A minibinder against a Micromonospora anti-sigma factor antagonist

Our target was an anti-sigma factor antagonist from an unclassified Micromonospora. The site consisted of a strand near its amino terminus, an alanine-rich helix, and the neighbouring loops.

The target sequence was: MTDDRFQVATEVLDHVVELRPVGEIDIATVAAFRAALWAAPARPVVRVDLSGVRLLSAAGVRTLAAAHLRVRARGGELVLVDPAPMVARVLRVTGLHRVVPVRESGPARELVTCAAA

The starting binder, 86 residues long, was: GELREFFENFIESARIASKRGREFSLIVKTRDYNLEFNFDPKSGIVRIKIQRGEREIEAPFRLDDEKAIERVYELLDRIEEEIRRQ

Here is the predicted structure of the unmutated complex.
Amino acid sequence: MTDDRFQVATEVLDHVVELRPVGEIDIATVAAFRAALWAAPARPVVRVDLSGVRLLSAAGVRTLAAAHLRVRARGGELVLVDPAPMVARVLRVTGLHRVVPVRESGPARELVTCAAA
Amino acid sequence: GELREFFENFIESARIASKRGREFSLIVKTRDYNLEFNFDPKSGIVRIKIQRGEREIEAPFRLDDEKAIERVYELLDRIEEEIRRQ
Repeated sequence: MTDDRFQVATEVLDHVVELRPVGEIDIATVAAFRAALWAAPARPVVRVDLSGVRLLSAAGVRTLAAAHLRVRARGGELVLVDPAPMVARVLRVTGLHRVVPVRESGPARELVTCAAA
Repeated sequence: GELREFFENFIESARIASKRGREFSLIVKTRDYNLEFNFDPKSGIVRIKIQRGEREIEAPFRLDDEKAIERVYELLDRIEEEIRRQ
């Protein structure tokens, strides 16, 4: 009923960690989003499924950029998956899509599956 | 370990959120355990749920209850040790 909640679902697999934030990433929630990203164990692939994100603030973009650098420093690759149209536009306007791969999973939206690296 | 890190980061986020944040949750699925952490800033209550196989632990506590937080850290450390012994 209420949409004021924020949630991050994380799935830890052998070669990938998948994060799915749900809600708005803004000044009130970006600390929780960052905490989830930083708590994730090192894996060759870190996937962030953006399909449940209704709003991505500038602070959220900066957090993703910082996560990209951190994941690369740990030997992995950050991939963003299925941003909704408004979020995809934010990624394009800020230029983050040129730095971090952005993937779409086709007509059906589904959780990112395990991938061997 | 990982379990302790998830809880530690969640508590830090909850302390930030207690000032004017939103209710938020962290859900974690792994091969060895599943976690659900929730914080409601209106009540100041943290709720944890830890599932391993058919075993499940649930514990509500106030964010300002430092002794409860310490007990959860100890619990999580014991759970991680048990997983390593399997």

The binder laid its first helix against the target's helix and paired its first strand with the target's strand. All structures and outcomes here came from a structural model and remain plausible but unverified predictions. Each mutant was made from, and compared with, the best design up to that point, the working design.

Introducing N9→L into the binder greatly decreased its predicted affinity. In the first helix, the asparagine had rested against target A35 and A39. Leucine met A35 and A36 instead, and binder I16 lost touch with target A31. That suggested a shift in how the helix sat, even though leucine would ordinarily suit an alanine surface. The starting design stayed.

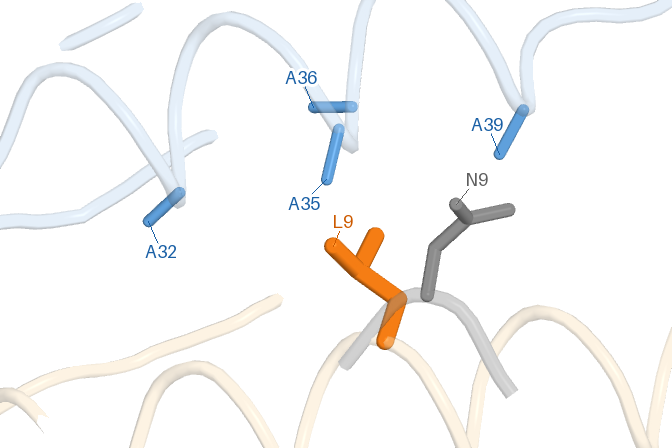
N9→L is shown near target A32, A35, A36 and A39, with the old side chain gray, the new one orange and target residues blue. Dashes in these pictures mark polar contacts in a single prediction; the description keeps to bonds found in a majority of the models.

Next came E5→N, and predicted affinity improved. Both side chains, on the first helix, only grazed target A39, and binder E23 lost its salt bridge to target R5. The change removed a negative charge, but the contacts did not explain the gain. This became the working design.

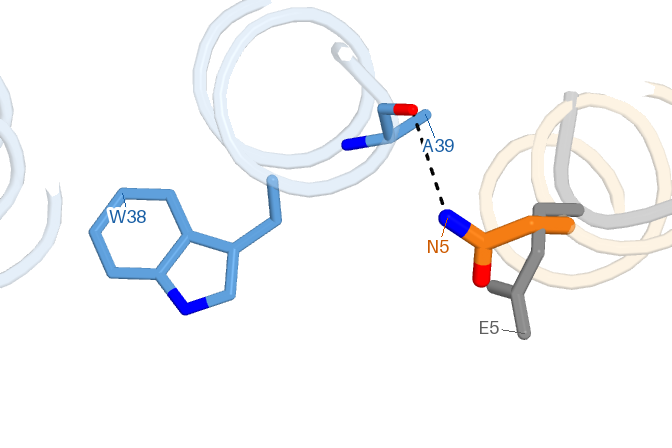
E5→N is shown beside target W38 and A39.

Introduced into the working design, T30→Y produced a gain in modelled binding and was kept. Like threonine, this first-strand tyrosine lay against target V12. Meanwhile, binder F6 reached target T10 and V12, and binder E2 formed a salt bridge with target R43. Perhaps the larger ring helped the binder's helix and strand close around the hydrophobic valine.

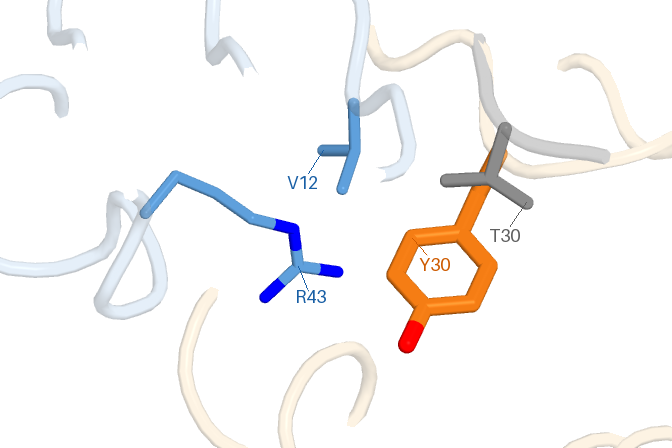
T30→Y is shown with target V12 and R43.

The predicted outcome of S25→E was essentially no change in binding. The backbone at this strand position still hydrogen-bonded to target F6 and V8. Glutamate added a salt bridge to target R5 and a hydrogen bond to Q7, which binder I27 now touched too. Such polar contacts may only have repaid the cost of shedding water. Serine stayed.

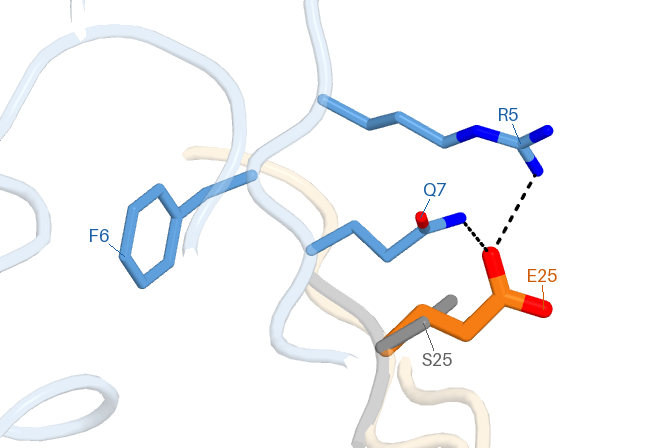
S25→E is shown with target R5, F6 and Q7.

Following F24→I, the complex showed severely impaired binding in the model. Phenylalanine, at the start of the binder's strand, had spanned target F6 and A32, whereas isoleucine reached only A32. Binder E2 also lost its bridge to target R43. New contacts from binder S13 to target A32, and from binder R20 to target I27 and A28, did not compensate. The ring probably filled a space between the target's strand and helix that a shorter, branched side chain could not, and it was retained.

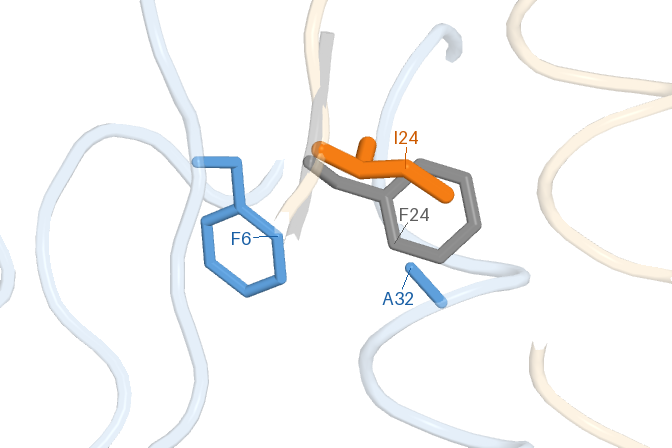
F24→I is shown with target F6 and A32.

Introducing N9→Q/S13→A/L26→F increased predicted affinity, and all three were carried forward. Glutamine kept the contacts with target A35 and A39 and extended to W38. At binder position 13, serine's hydrogen bonds to the backbone of target A31 and A32 gave way to a nonpolar contact with A32. At 26, phenylalanine met target A35 and A36, where leucine had met V8. Binder N5 also gained a hydrogen bond to the backbone of target W38. Fuller coverage of the target's helix was a plausible reason, though no single change could take the credit.

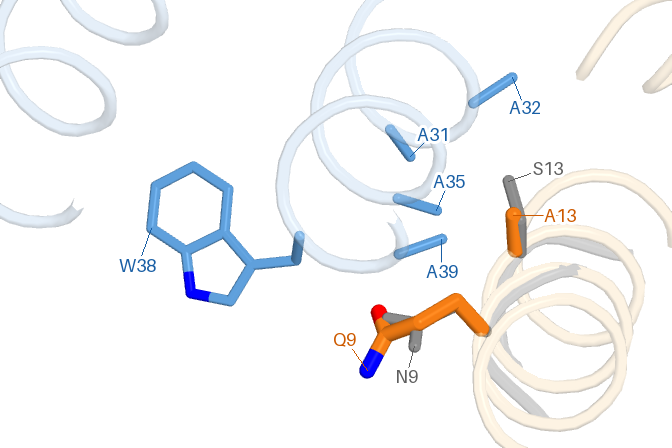
N9→Q/S13→A is shown with target A31, A32, A35, W38 and A39.

With E23→N, computed affinity was maintained. Either loop residue leaned on target R5 and made a backbone hydrogen bond with target F6, so the negative charge seemed dispensable. The change was not adopted.

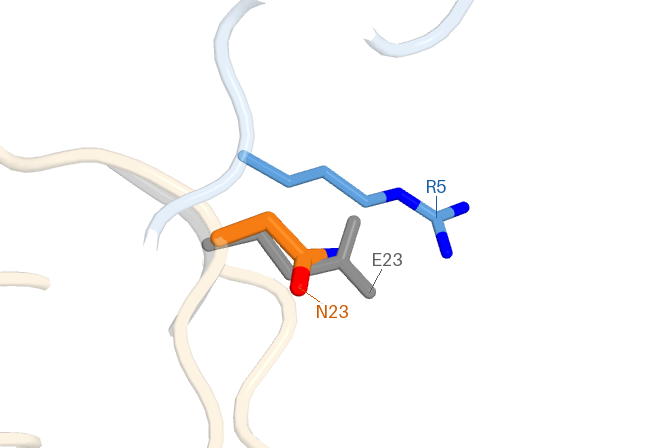
E23→N is shown beside target R5.

Made in the working design, N5→E/E8→R/V28→I produced no net change in predicted binding and was set aside. Glutamate at 5 gave up the hydrogen bond to target W38 and merely brushed W38 and A39. Binder position 8 had no lasting target contact with either charge, and position 28 only skimmed target T10 before and after.

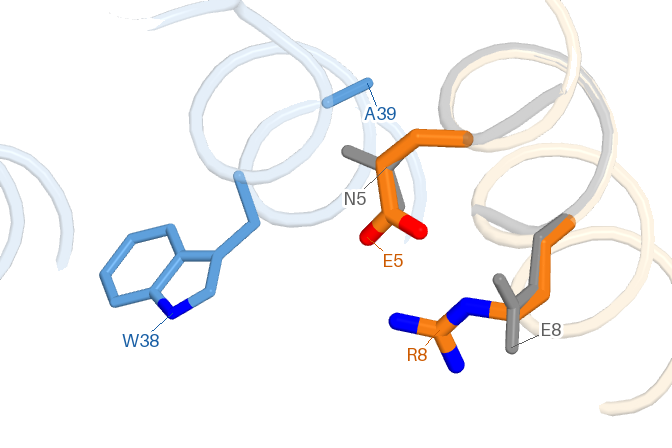
N5→E/E8→R is shown with target W38 and A39.

For F26→L, the modelled outcome was about the same engagement of the target. Leucine kept target A36 and exchanged A35 for V8, while binder A13 lost contact with target A32. Phenylalanine stayed, but this reversal suggested that its ring was not essential to the earlier triple mutant's gain.

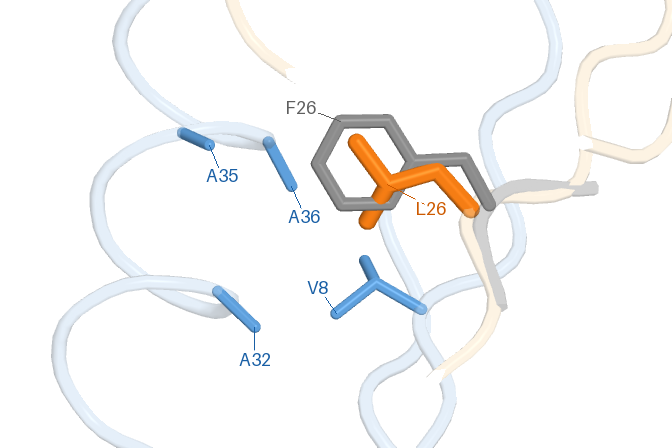
F26→L is shown with target V8, A32, A35 and A36.

Following Q9→L, the complex showed practically unchanged predicted binding, and glutamine remained. Leucine covered the same target residues, A35, W38 and A39, although binder N5 lost its hydrogen bond to W38. Leucine here had been very costly in the starting design, so its effect apparently depended on the surrounding residues, which by now had changed.

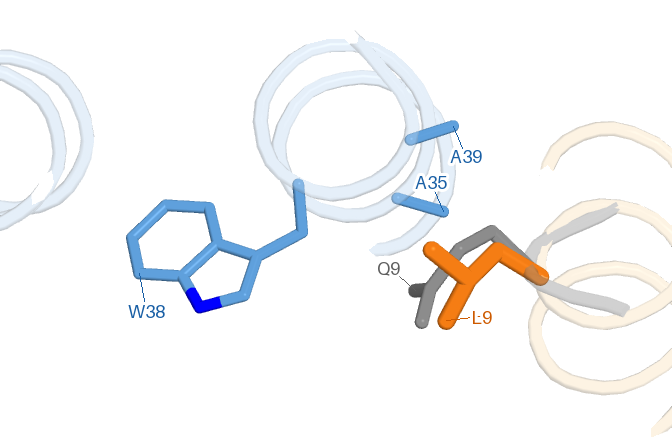
Q9→L is shown with target A35, W38 and A39.

Introducing F26→H left expected affinity about where it was. Histidine lost target A35, kept A36, and touched V8 and T10, hydrogen-bonding to the latter. Binder I27 moved from target A9 to Q7, binder A13 left target A32, and binder R22 lost its hydrogen bond to the backbone of target D4. Gains and losses may have cancelled, and the mutant was not kept.

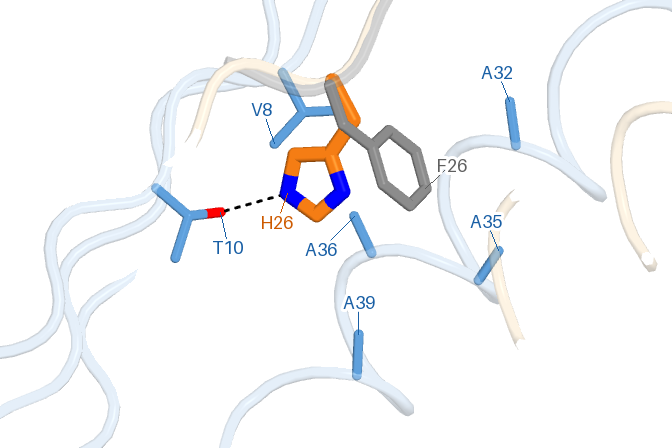
F26→H is shown with target V8, T10, A32, A35, A36 and A39.

Then came N5→S, and predicted affinity held steady. Serine made only glancing contact with target A39 and lacked asparagine's hydrogen bond to target W38, another sign that this bond contributed little. Asparagine stayed.

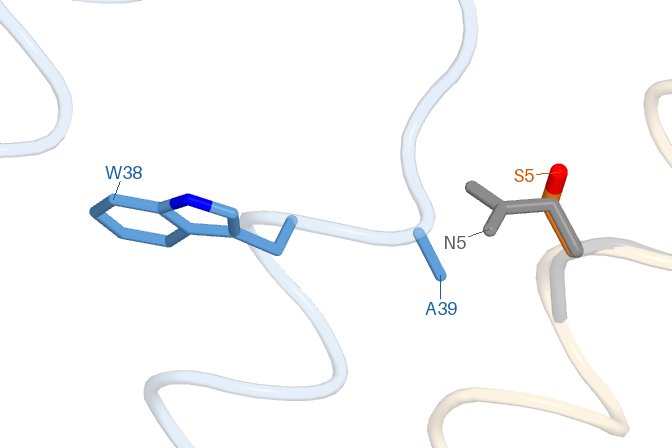
N5→S is shown beside target W38 and A39.

Introduced together, N5→E/F26→G/Y30→I produced a loss in modelled binding and was dropped. Glutamate traded the hydrogen bond to target W38 for contact with A39, and isoleucine still met target V12. Glycine gave up target A35 and A36 and scarcely reached V8, while binder A13 lost target A32. Binder F6 and S25 gained contacts with target A40 and Q7, respectively, and binder R22 formed a salt bridge with target E24. Glycine may have left a cavity and loosened the strand, but its effect could not be separated from the others, including the removal of tyrosine.

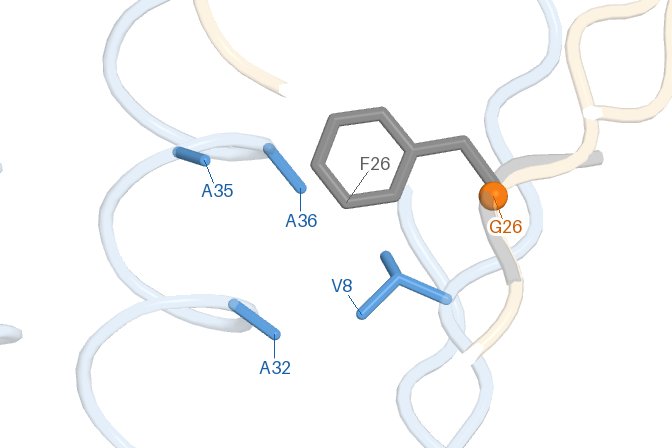
F26→G is shown with target V8, A32, A35 and A36.

The computed outcome of I16→Y was no real change in binding. Both side chains reached from the first helix to target A31, and binder R22 gained a salt bridge to target D4. A small alanine presumably offered little extra surface for a ring to bury. Isoleucine remained.

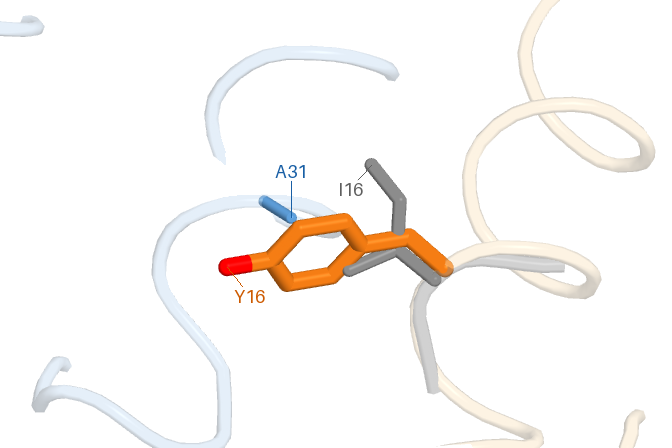
I16→Y is shown beside target A31.

Following Q9→Y, the complex showed much the same predicted binding. Tyrosine lay over target A35, W38 and A39, as glutamine had. Binder F6 gained target A40, and binder N5 lost its hydrogen bond to target W38. Extra bulk over the same patch seemed to add nothing, and glutamine stayed.

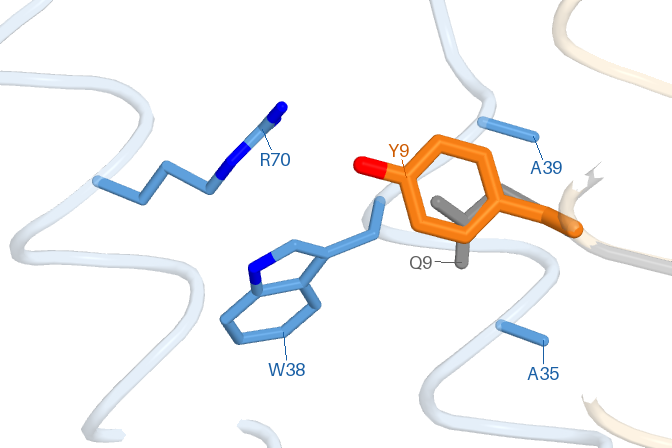
Q9→Y is shown with target A35, W38, A39 and R70.

Introducing V28→I/A59→F/R78→E left predicted affinity essentially unchanged. Binder position 28 still only brushed target T10. Positions 59, in the fourth strand, and 78, in the second helix, made no persistent target contact before or after. These changes were not kept.

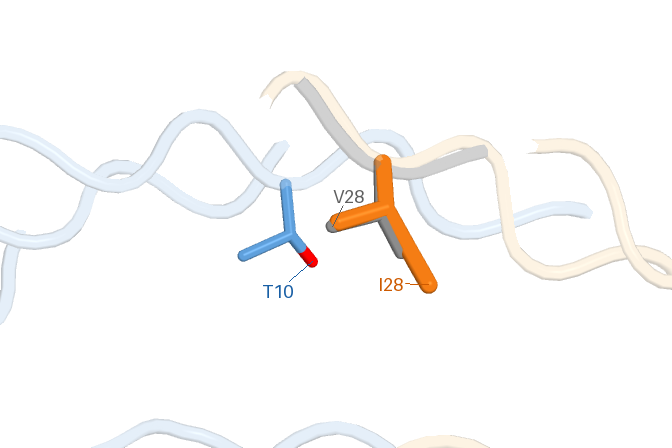
V28→I is shown beside target T10.

The best design overall therefore carried E5→N/N9→Q/S13→A/L26→F/T30→Y. It was predicted to bind far better than the start, with a confidently modelled interface.

Its sequence was: GELRNFFEQFIEAARIASKRGREFSFIVKYRDYNLEFNFDPKSGIVRIKIQRGEREIEAPFRLDDEKAIERVYELLDRIEEEIRRQ

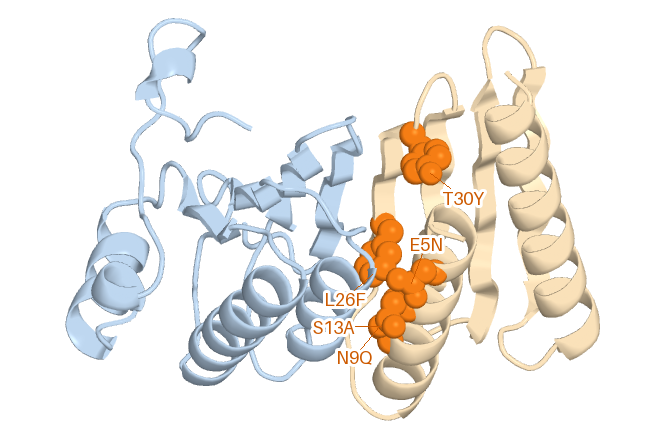
The whole final complex is shown with the target pale blue, the binder pale orange, and side chains that differ from the start as orange spheres.

So what did this target want? The predictions favored a paired strand, with the backbone of binder residues 23, 25, 27 and 29 hydrogen-bonded to target F6, V8, T10 and V12. Along that strand they favored phenylalanine at 24, tyrosine at 30, and a substantial side chain at 26, where phenylalanine, leucine and histidine all served.

On the binder's helix, the favored design used hydrophobic F6 to cover target T10, V12, A39 and P41, a small alanine at 13, and isoleucine or tyrosine at 16. Position 9 accepted glutamine, leucine or tyrosine once the other changes were present. Binder E2 and R22 supplied salt bridges to target R43 and D26, although they, like binder F6, were never varied.

The predictions argued against replacing the ring at 24 with isoleucine, against leucine at 9 in the starting context, and, less certainly, against glycine at 26. Extra polar contacts at the rim and changes away from the interface brought no reliable benefit. Above all, they appeared to favor side chains that covered the nonpolar surface between the target's strand and helix.